The target was a sulfurtransferase from Azospirillum.

Target sequence: MKAGDVPLHDTRAPEQFTGAVKSPQARVPGTIPGAAHLELTAFYSAADHRFQDPDAIRALAAQAGIPADGGPITFCNTGHQASVSWFALSELAGLPGVRLYDGSMSEWTADPAHPVQTGVEPGAKGGVRTGGGAAG

Starting binder sequence: GINEKKVRKFVKNPKLFRKFFKRRYRRYAKENGISYKKARDKYKKHYYIIMDELEYLKEKLGL

The predicted pose of the binder on its target:
């Protein structure tokens, strides 16, 4: 599936989304351009071993810019973490048309013609940048 | 808000969800030139996260 054709959801930790950390499974750091960021731990509590309520998951998805009525493709590095996010969005929260990009960043970055984006700060409200406060 | 119809389907038939993950382990193993067992062992934690939630929902819904 090509970037920009459908809504994309990167479910990885923020530092992998921004490219500050590269997964061993990806050839280069970064995310698929235009992807909304919503990490798995936003809706799955490790402390409780439980998912957030469906209404909370829908609210988090909306805040991340994931459309309520279709049809995000969720991905991670290898597709396994994204299977949990797919379950939460599709089966718990009931968002229609949620799909999983099985290849995720491992496949995406293996083709050097596929663009990647770095330096996009994760935002709770549709990509609000926090760069003004961040110092390297 | 829970999509109870979809959740009940998986709660009643957890083997369907297991089949879903087995397909994914096979694909990962093939694409990375490793054994199915190695692929499964590397990534089975995500399967168990989902199965724990299904067990919780089964108890909560009285199924």
């Amino acid at each position: 599936m090509k970037a920009g054709d459908v809504p994309l959801h990167d479910t990885r930790a923020p530092e992998q989304f921004t490219g500050a950390v590269k997964s061993p499974q990806a050839r280069v750091p970064g995310t698929i351009p235009g992807a909304a960021h919503l990490e798995l731990t936003a809706f799955y509590s490790a402390a409780d071993h439980r998912f957030q309520d469906p209404d909370a998951i829908r609210a988090l998805a909306a805040q991340a810019g994931i459309p309520a009525d279709g049809g995000p493709i969720t991905f991670c590095n290898t597709g396994h973490q994204a299977s949990v996010s797919w379950f939460a969005l599709s089966e718990l929260a009931g968002l229609p048309g949620v799909r999983l990009y099985d290849g995720s960043m491992s496949e995406w970055t293996a083709d050097p013609a596929h663009p990647v984006q770095t330096g996009v700060e994760p935002g709770a409200k549709g990509g609000v940048r926090t760069g003004g406060g961040a110092a390297g | 808000g829970i999509n109870e119809k979809k959740v009940r389907k998986f709660v009643k038939n957890p083997k369907l969800f297991r089949k879903f993950f087995k397909r994914r382990y096979r694909r990962y193993a093939k694409e990375n030139g490793i054994s199915y067992k190695k692929a499964r062992d590397k990534y089975k934690k995500h399967y168990y996260i989902i199965m724990d939630e299904l067990e919780y929902l089964k108890e909560k819904l009285g199924l």

All structures and binding changes described here were computed from predicted interfaces, and none was measured.

The substitution I50->P, in the binder's third helix, came out behind the starting design in the prediction. Isoleucine had rested against the target's V84 and F87, whereas the proline variant could not be placed reliably. Proline lacks a backbone NH and probably disturbed the helix.

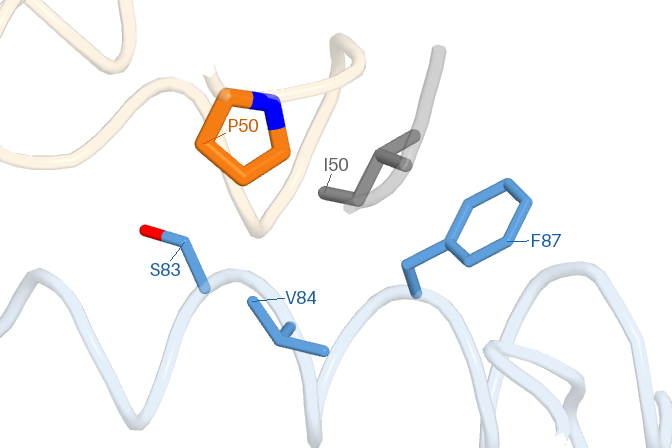
I50->P laid onto the earlier pose, with the old side chain gray, the new one orange and target residues S83, V84 and F87 blue. Throughout, dashed lines are the polar contacts of just the one model drawn; the text counts only contacts that most of the models share.

I50->Y was also predicted to weaken binding and left the binder's placement uncertain. Tyrosine fits a helix better than proline, so the likelier problem was too much bulk beside the target's V84 and F87.

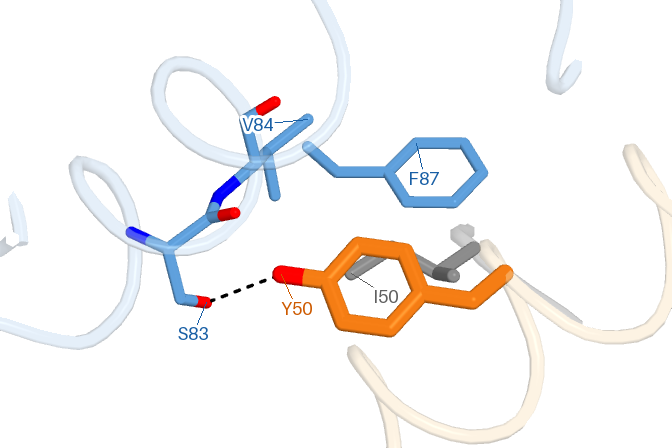
I50->Y beside target residues S83, V84 and F87.

In the second helix, F20->V left predicted binding about the same and was not kept. Phenylalanine had touched the target's W86, while valine made no consistent contact. Binder Y28 gained a contact with target Q25, which may have offset the loss.

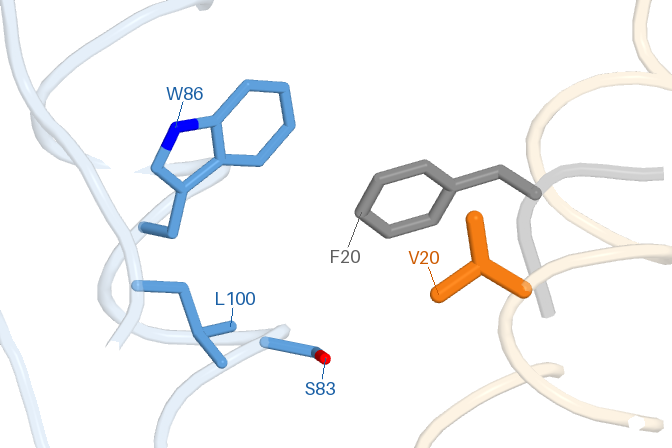
F20->V with target residues S83, W86 and L100.

I2->Y, in the binder's N-terminal loop, came out ahead in the prediction and became the best design so far. Both side chains lay against the target's P54, but an aromatic face may suit a proline ring better. Binder E53 also gained a salt bridge to target R50, so the benefit may have been partly indirect.

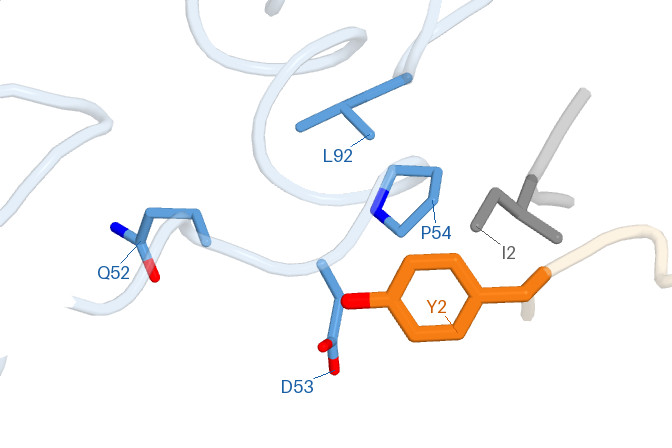
I2->Y near target residues Q52, D53, P54 and L92.

Predicted binding weakened sharply with E53->W in the third helix. Glutamate had paired with the target's R50 while lying against F51 and F87, and the variant had no dependable binding position. Tryptophan removed the charge and was probably too large for the space.

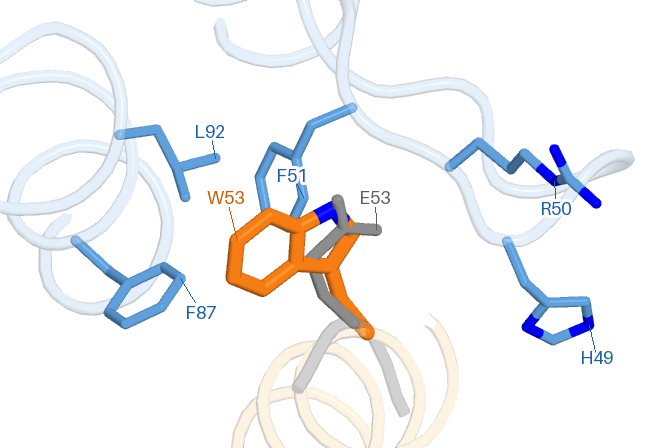
E53->W among target residues H49, R50, F51, F87 and L92.

E53->D came out level with the best design so far in the prediction, and glutamate stayed. The shorter aspartate still touched the target's F51 and F87 but lost the salt bridge to R50, while binder K6 gained a hydrogen bond to target S90. This suggested that fit mattered more here than the bridge itself.

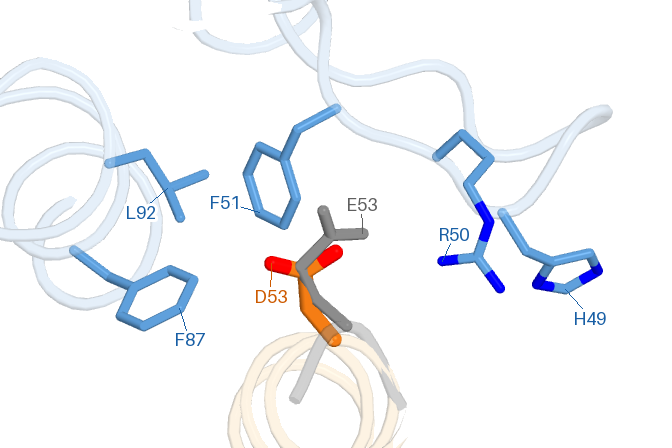
E53->D among target residues H49, R50, F51, F87 and L92.

Y56->F, a turn further along, made no appreciable difference to predicted binding and was not adopted. Either ring leaned on the target's R50, so the hydroxyl appeared to add little.

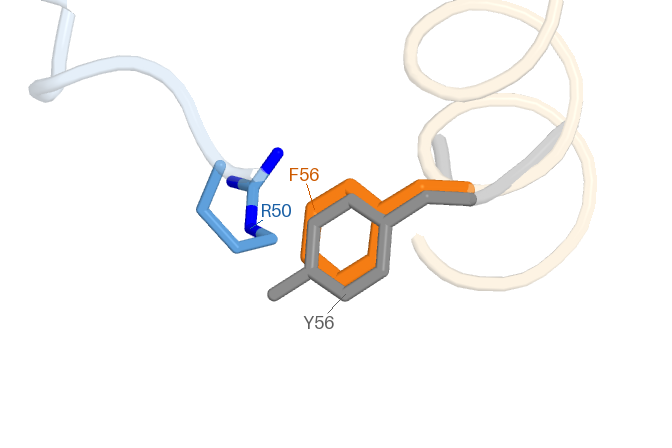
Y56->F next to target residue R50.

In the first helix, K6->F was likewise neutral in the prediction, and lysine was retained. Phenylalanine preserved the contact with target E91 and also reached F87. Elsewhere, binder R27 settled against target D102 while binder F10 lost touch with E91, so gains and losses may have cancelled.

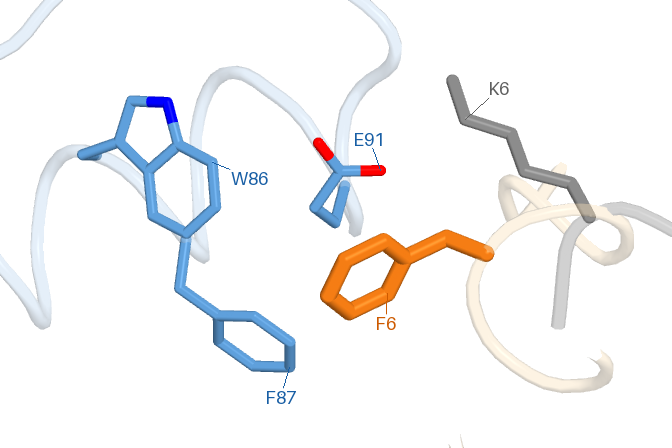
K6->F with target residues W86, F87 and E91, the old binder laid onto the new pose.

L57->R, in the third helix, fell behind in the prediction. Leucine had only grazed the target's L92, and arginine merely brushed P54 and L92. Although binder R27 gained a salt bridge to target D102, binder Y2, R24 and E53 lost interactions with target P54, L100 and R50, respectively. A long, charged side chain at this nonpolar edge may have unsettled the wider interface.

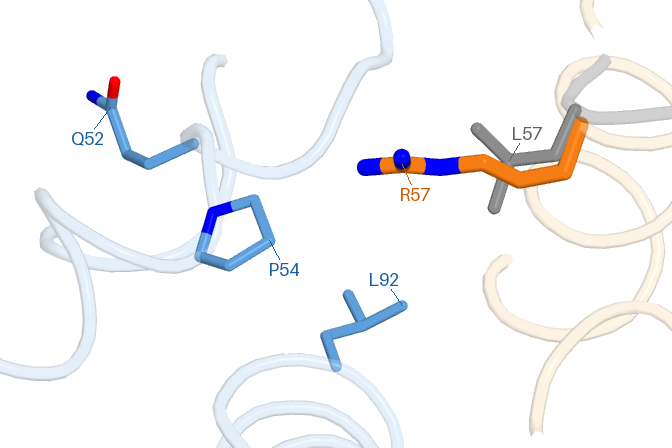
L57->R near target residues Q52, P54 and L92.

The I50->Q variant was predicted to bind more weakly. Glutamine kept isoleucine's contact with target F87 and added a hydrogen bond to the backbone of target S83, but binder F20 lost its contact with that serine. The new bond probably did not repay the cost of burying a polar amide.

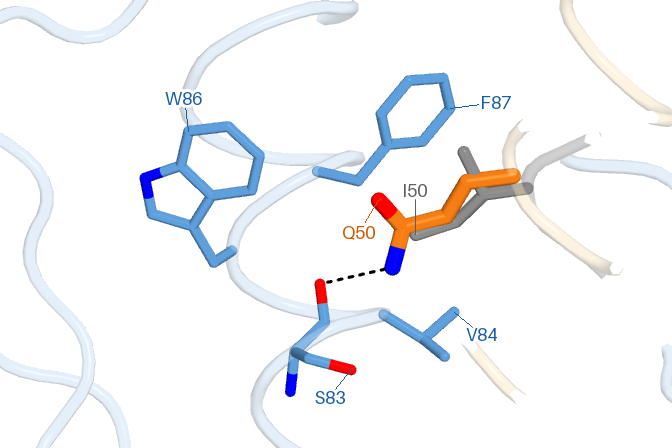
I50->Q with target residues S83, V84, W86 and F87.

R24->Y, in the second helix, came out behind in the prediction. Arginine had formed a salt bridge with the target's D102, donated a hydrogen bond to the G79 backbone and lain along H80 and L100. With tyrosine, no trustworthy arrangement emerged, plausibly because a rigid, neutral ring could not reproduce those interactions.

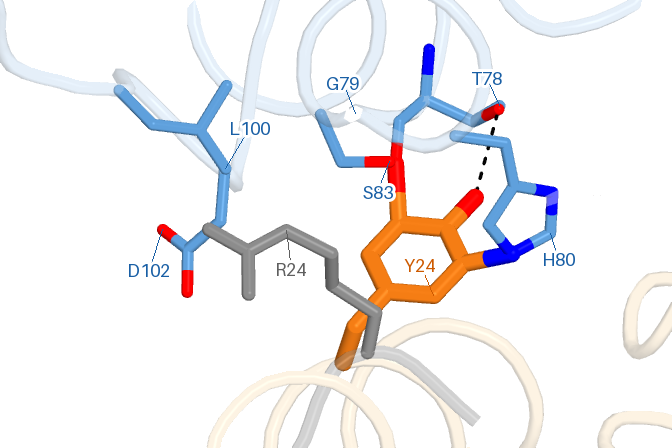
R24->Y among target residues T78, G79, H80, S83, L100 and D102.

R24->V also weakened predicted binding, again leaving the binder's position unresolved. Valine is short, uncharged and less suited to a helix. Since both a large and a small neutral residue did worse, the site by target D102 seemed to need arginine's charge and reach.

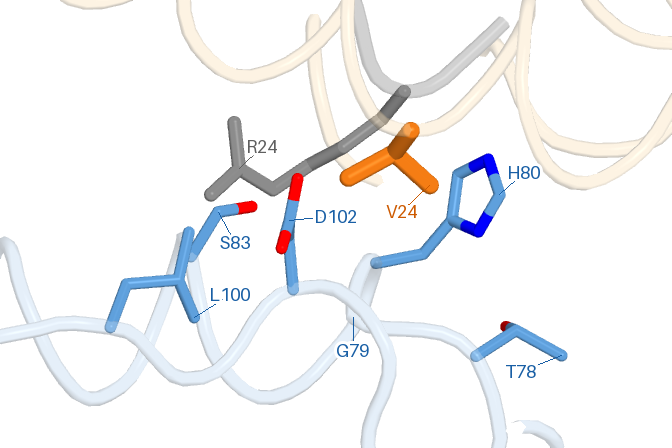
R24->V among target residues T78, G79, H80, S83, L100 and D102.

H46->Y, in the third helix, was predicted to strengthen binding greatly and joined Y2 in the best design so far. Histidine had touched the target's H80 and V84, and tyrosine covered Q81 as well. Binder R24 exchanged its hydrogen bond to target G79 for a backbone hydrogen bond with H80, and binder Y28 gained a hydrogen bond to target Q25. The larger ring probably filled this site more completely and helped seat the neighboring helix.

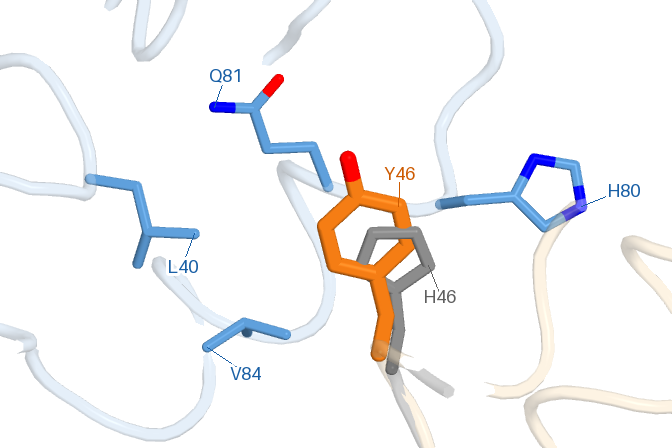
H46->Y with target residues L40, H80, Q81 and V84.

Y2->L came out behind that design in the prediction. Leucine met the same target residues, P54 and L92, and the backbone of binder G1 gained a hydrogen bond to target R58, so the contacts did not explain the drop. Together with the earlier isoleucine, the result pointed to a preference for an aromatic ring.

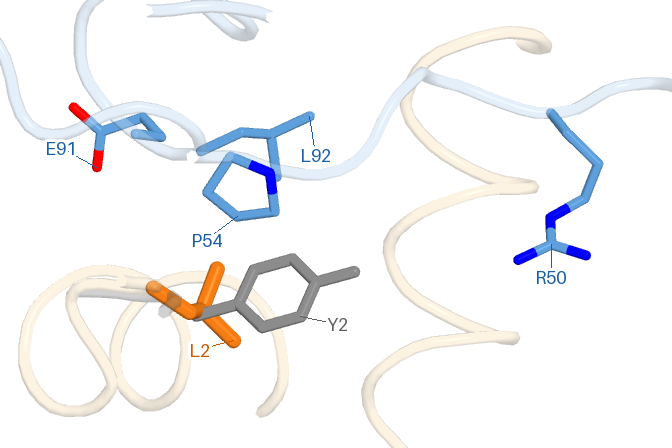
Y2->L near target residues R50, P54, E91 and L92.

I50->P, now made alongside Y2 and Y46, fell far behind in the prediction. Isoleucine had again sat against the target's V84 and F87, and proline again gave no credible complex. The improvements elsewhere apparently could not compensate for a proline within this helix.

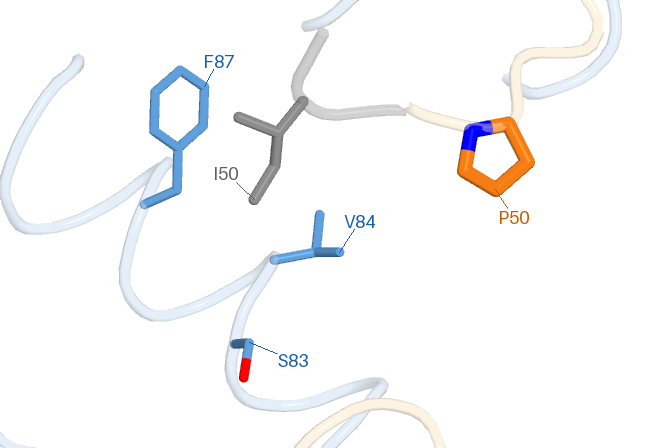
I50->P laid onto the earlier pose, beside target residues S83, V84 and F87.

Predicted binding strengthened with F10->Y in the first helix, and the substitution was carried forward. The ring stayed against the target's E91 and now also formed a hydrogen bond with it, while binder E53 gained one to the backbone of target F51. Tyrosine probably helped by offering the carboxylate a donor without giving up the existing packing.

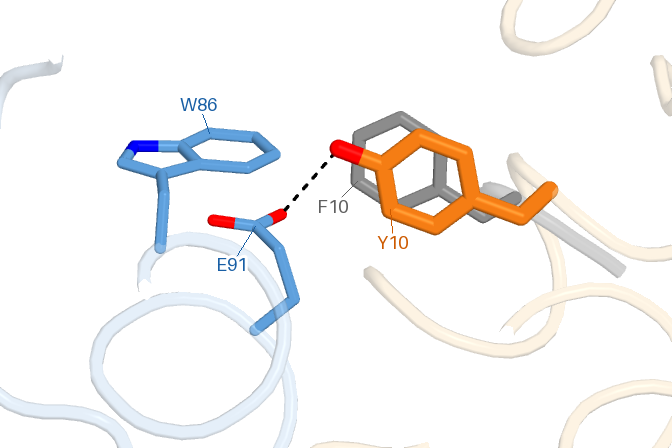
F10->Y beside target residues W86 and E91.

Y43->L, in the third helix, was predicted to weaken binding. Leucine still touched the target's H80, but binder Y25 lost contact with that histidine, binder Y28 no longer rested on target Q25, and binder E53 lost its hydrogen bond to target F51. The tyrosine may have braced the group of rings around H80.

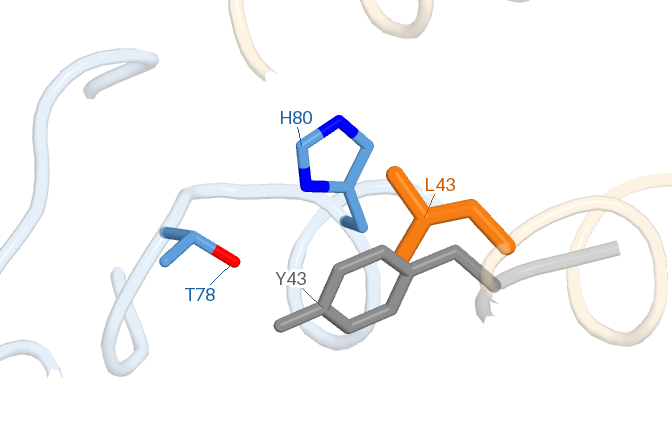
Y43->L with target residues T78 and H80.

The F20->Y variant came out behind in the prediction. Phenylalanine had lain against the target's S83 and L100, whereas tyrosine found no lasting contact. Binder R24 gained a hydrogen bond to S83, but binder D52 and E53 lost theirs to target H49 and F51. Valine had lost contact here without penalty in an earlier design, so the cost may have come from accommodating the hydroxyl.

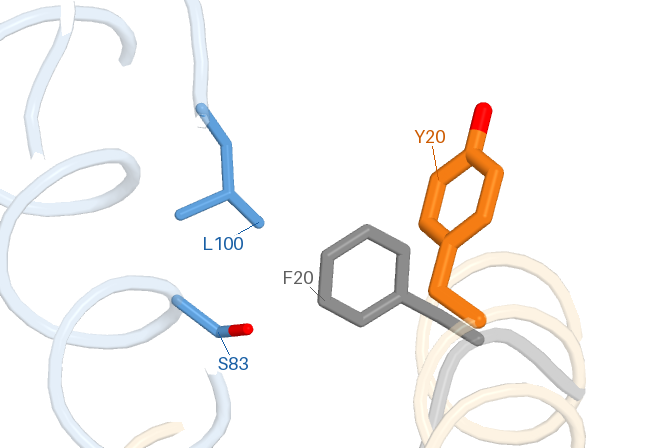
F20->Y beside target residues S83 and L100.

Y46->E was predicted to weaken binding severely. Glutamate still met the target's H80 and V84 but no longer Q81. Binder R24 gained contact with target L100, yet it and binder Y25 stopped lying against H80, and binder F20 left target S83. Putting a charge in place of a broad ring beside nonpolar V84 probably loosened the whole patch.

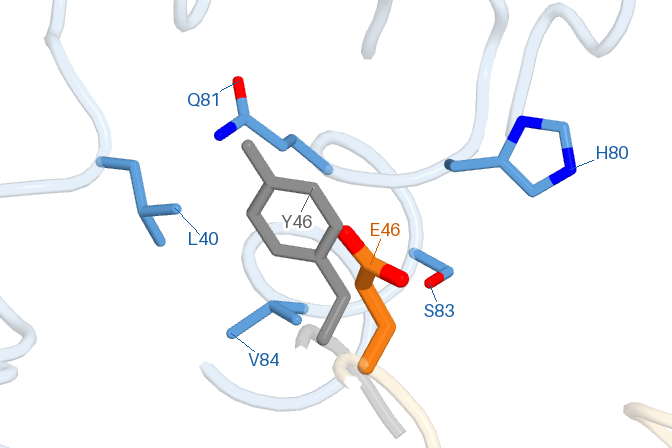
Y46->E with target residues L40, H80, Q81, S83 and V84.

The best design overall combined I2->Y, F10->Y and H46->Y. It came out far ahead of the start in the prediction, with a confidently modelled interface.

Final binder sequence: GYNEKKVRKYVKNPKLFRKFFKRRYRRYAKENGISYKKARDKYKKYYYIIMDELEYLKEKLGL

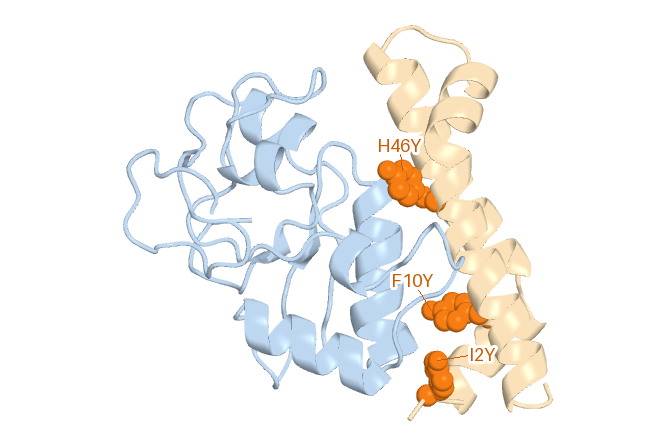
The final complex, with the target pale blue, the binder pale orange and the substituted side chains Y2, Y10 and Y46 as orange spheres.

The predictions favored a binder that surrounded the target's H80 with aromatic rings, supplied by Y25, Y28, Y43 and Y46, the last also covering target Q81 and V84. Beside these, they favored arginine at binder position 24 to pair with target D102, and a compact nonpolar isoleucine at 50 against target V84 and F87. Tyrosine was preferred at binder position 2, where it lay on target P54 and L92 and hydrogen-bonded to D53 in the final model, and at 10, where it bonded to target E91.

Binder positions 6 and 56 tolerated phenylalanine, 53 tolerated aspartate and 20 tolerated valine, all without predicted gain. The changes to avoid, by these predictions, were proline, tyrosine or glutamine at 50, tryptophan at 53, glutamate at 46, arginine at 57, tyrosine at 20, leucine in place of the rings at 2 or 43, and loss of the arginine at 24.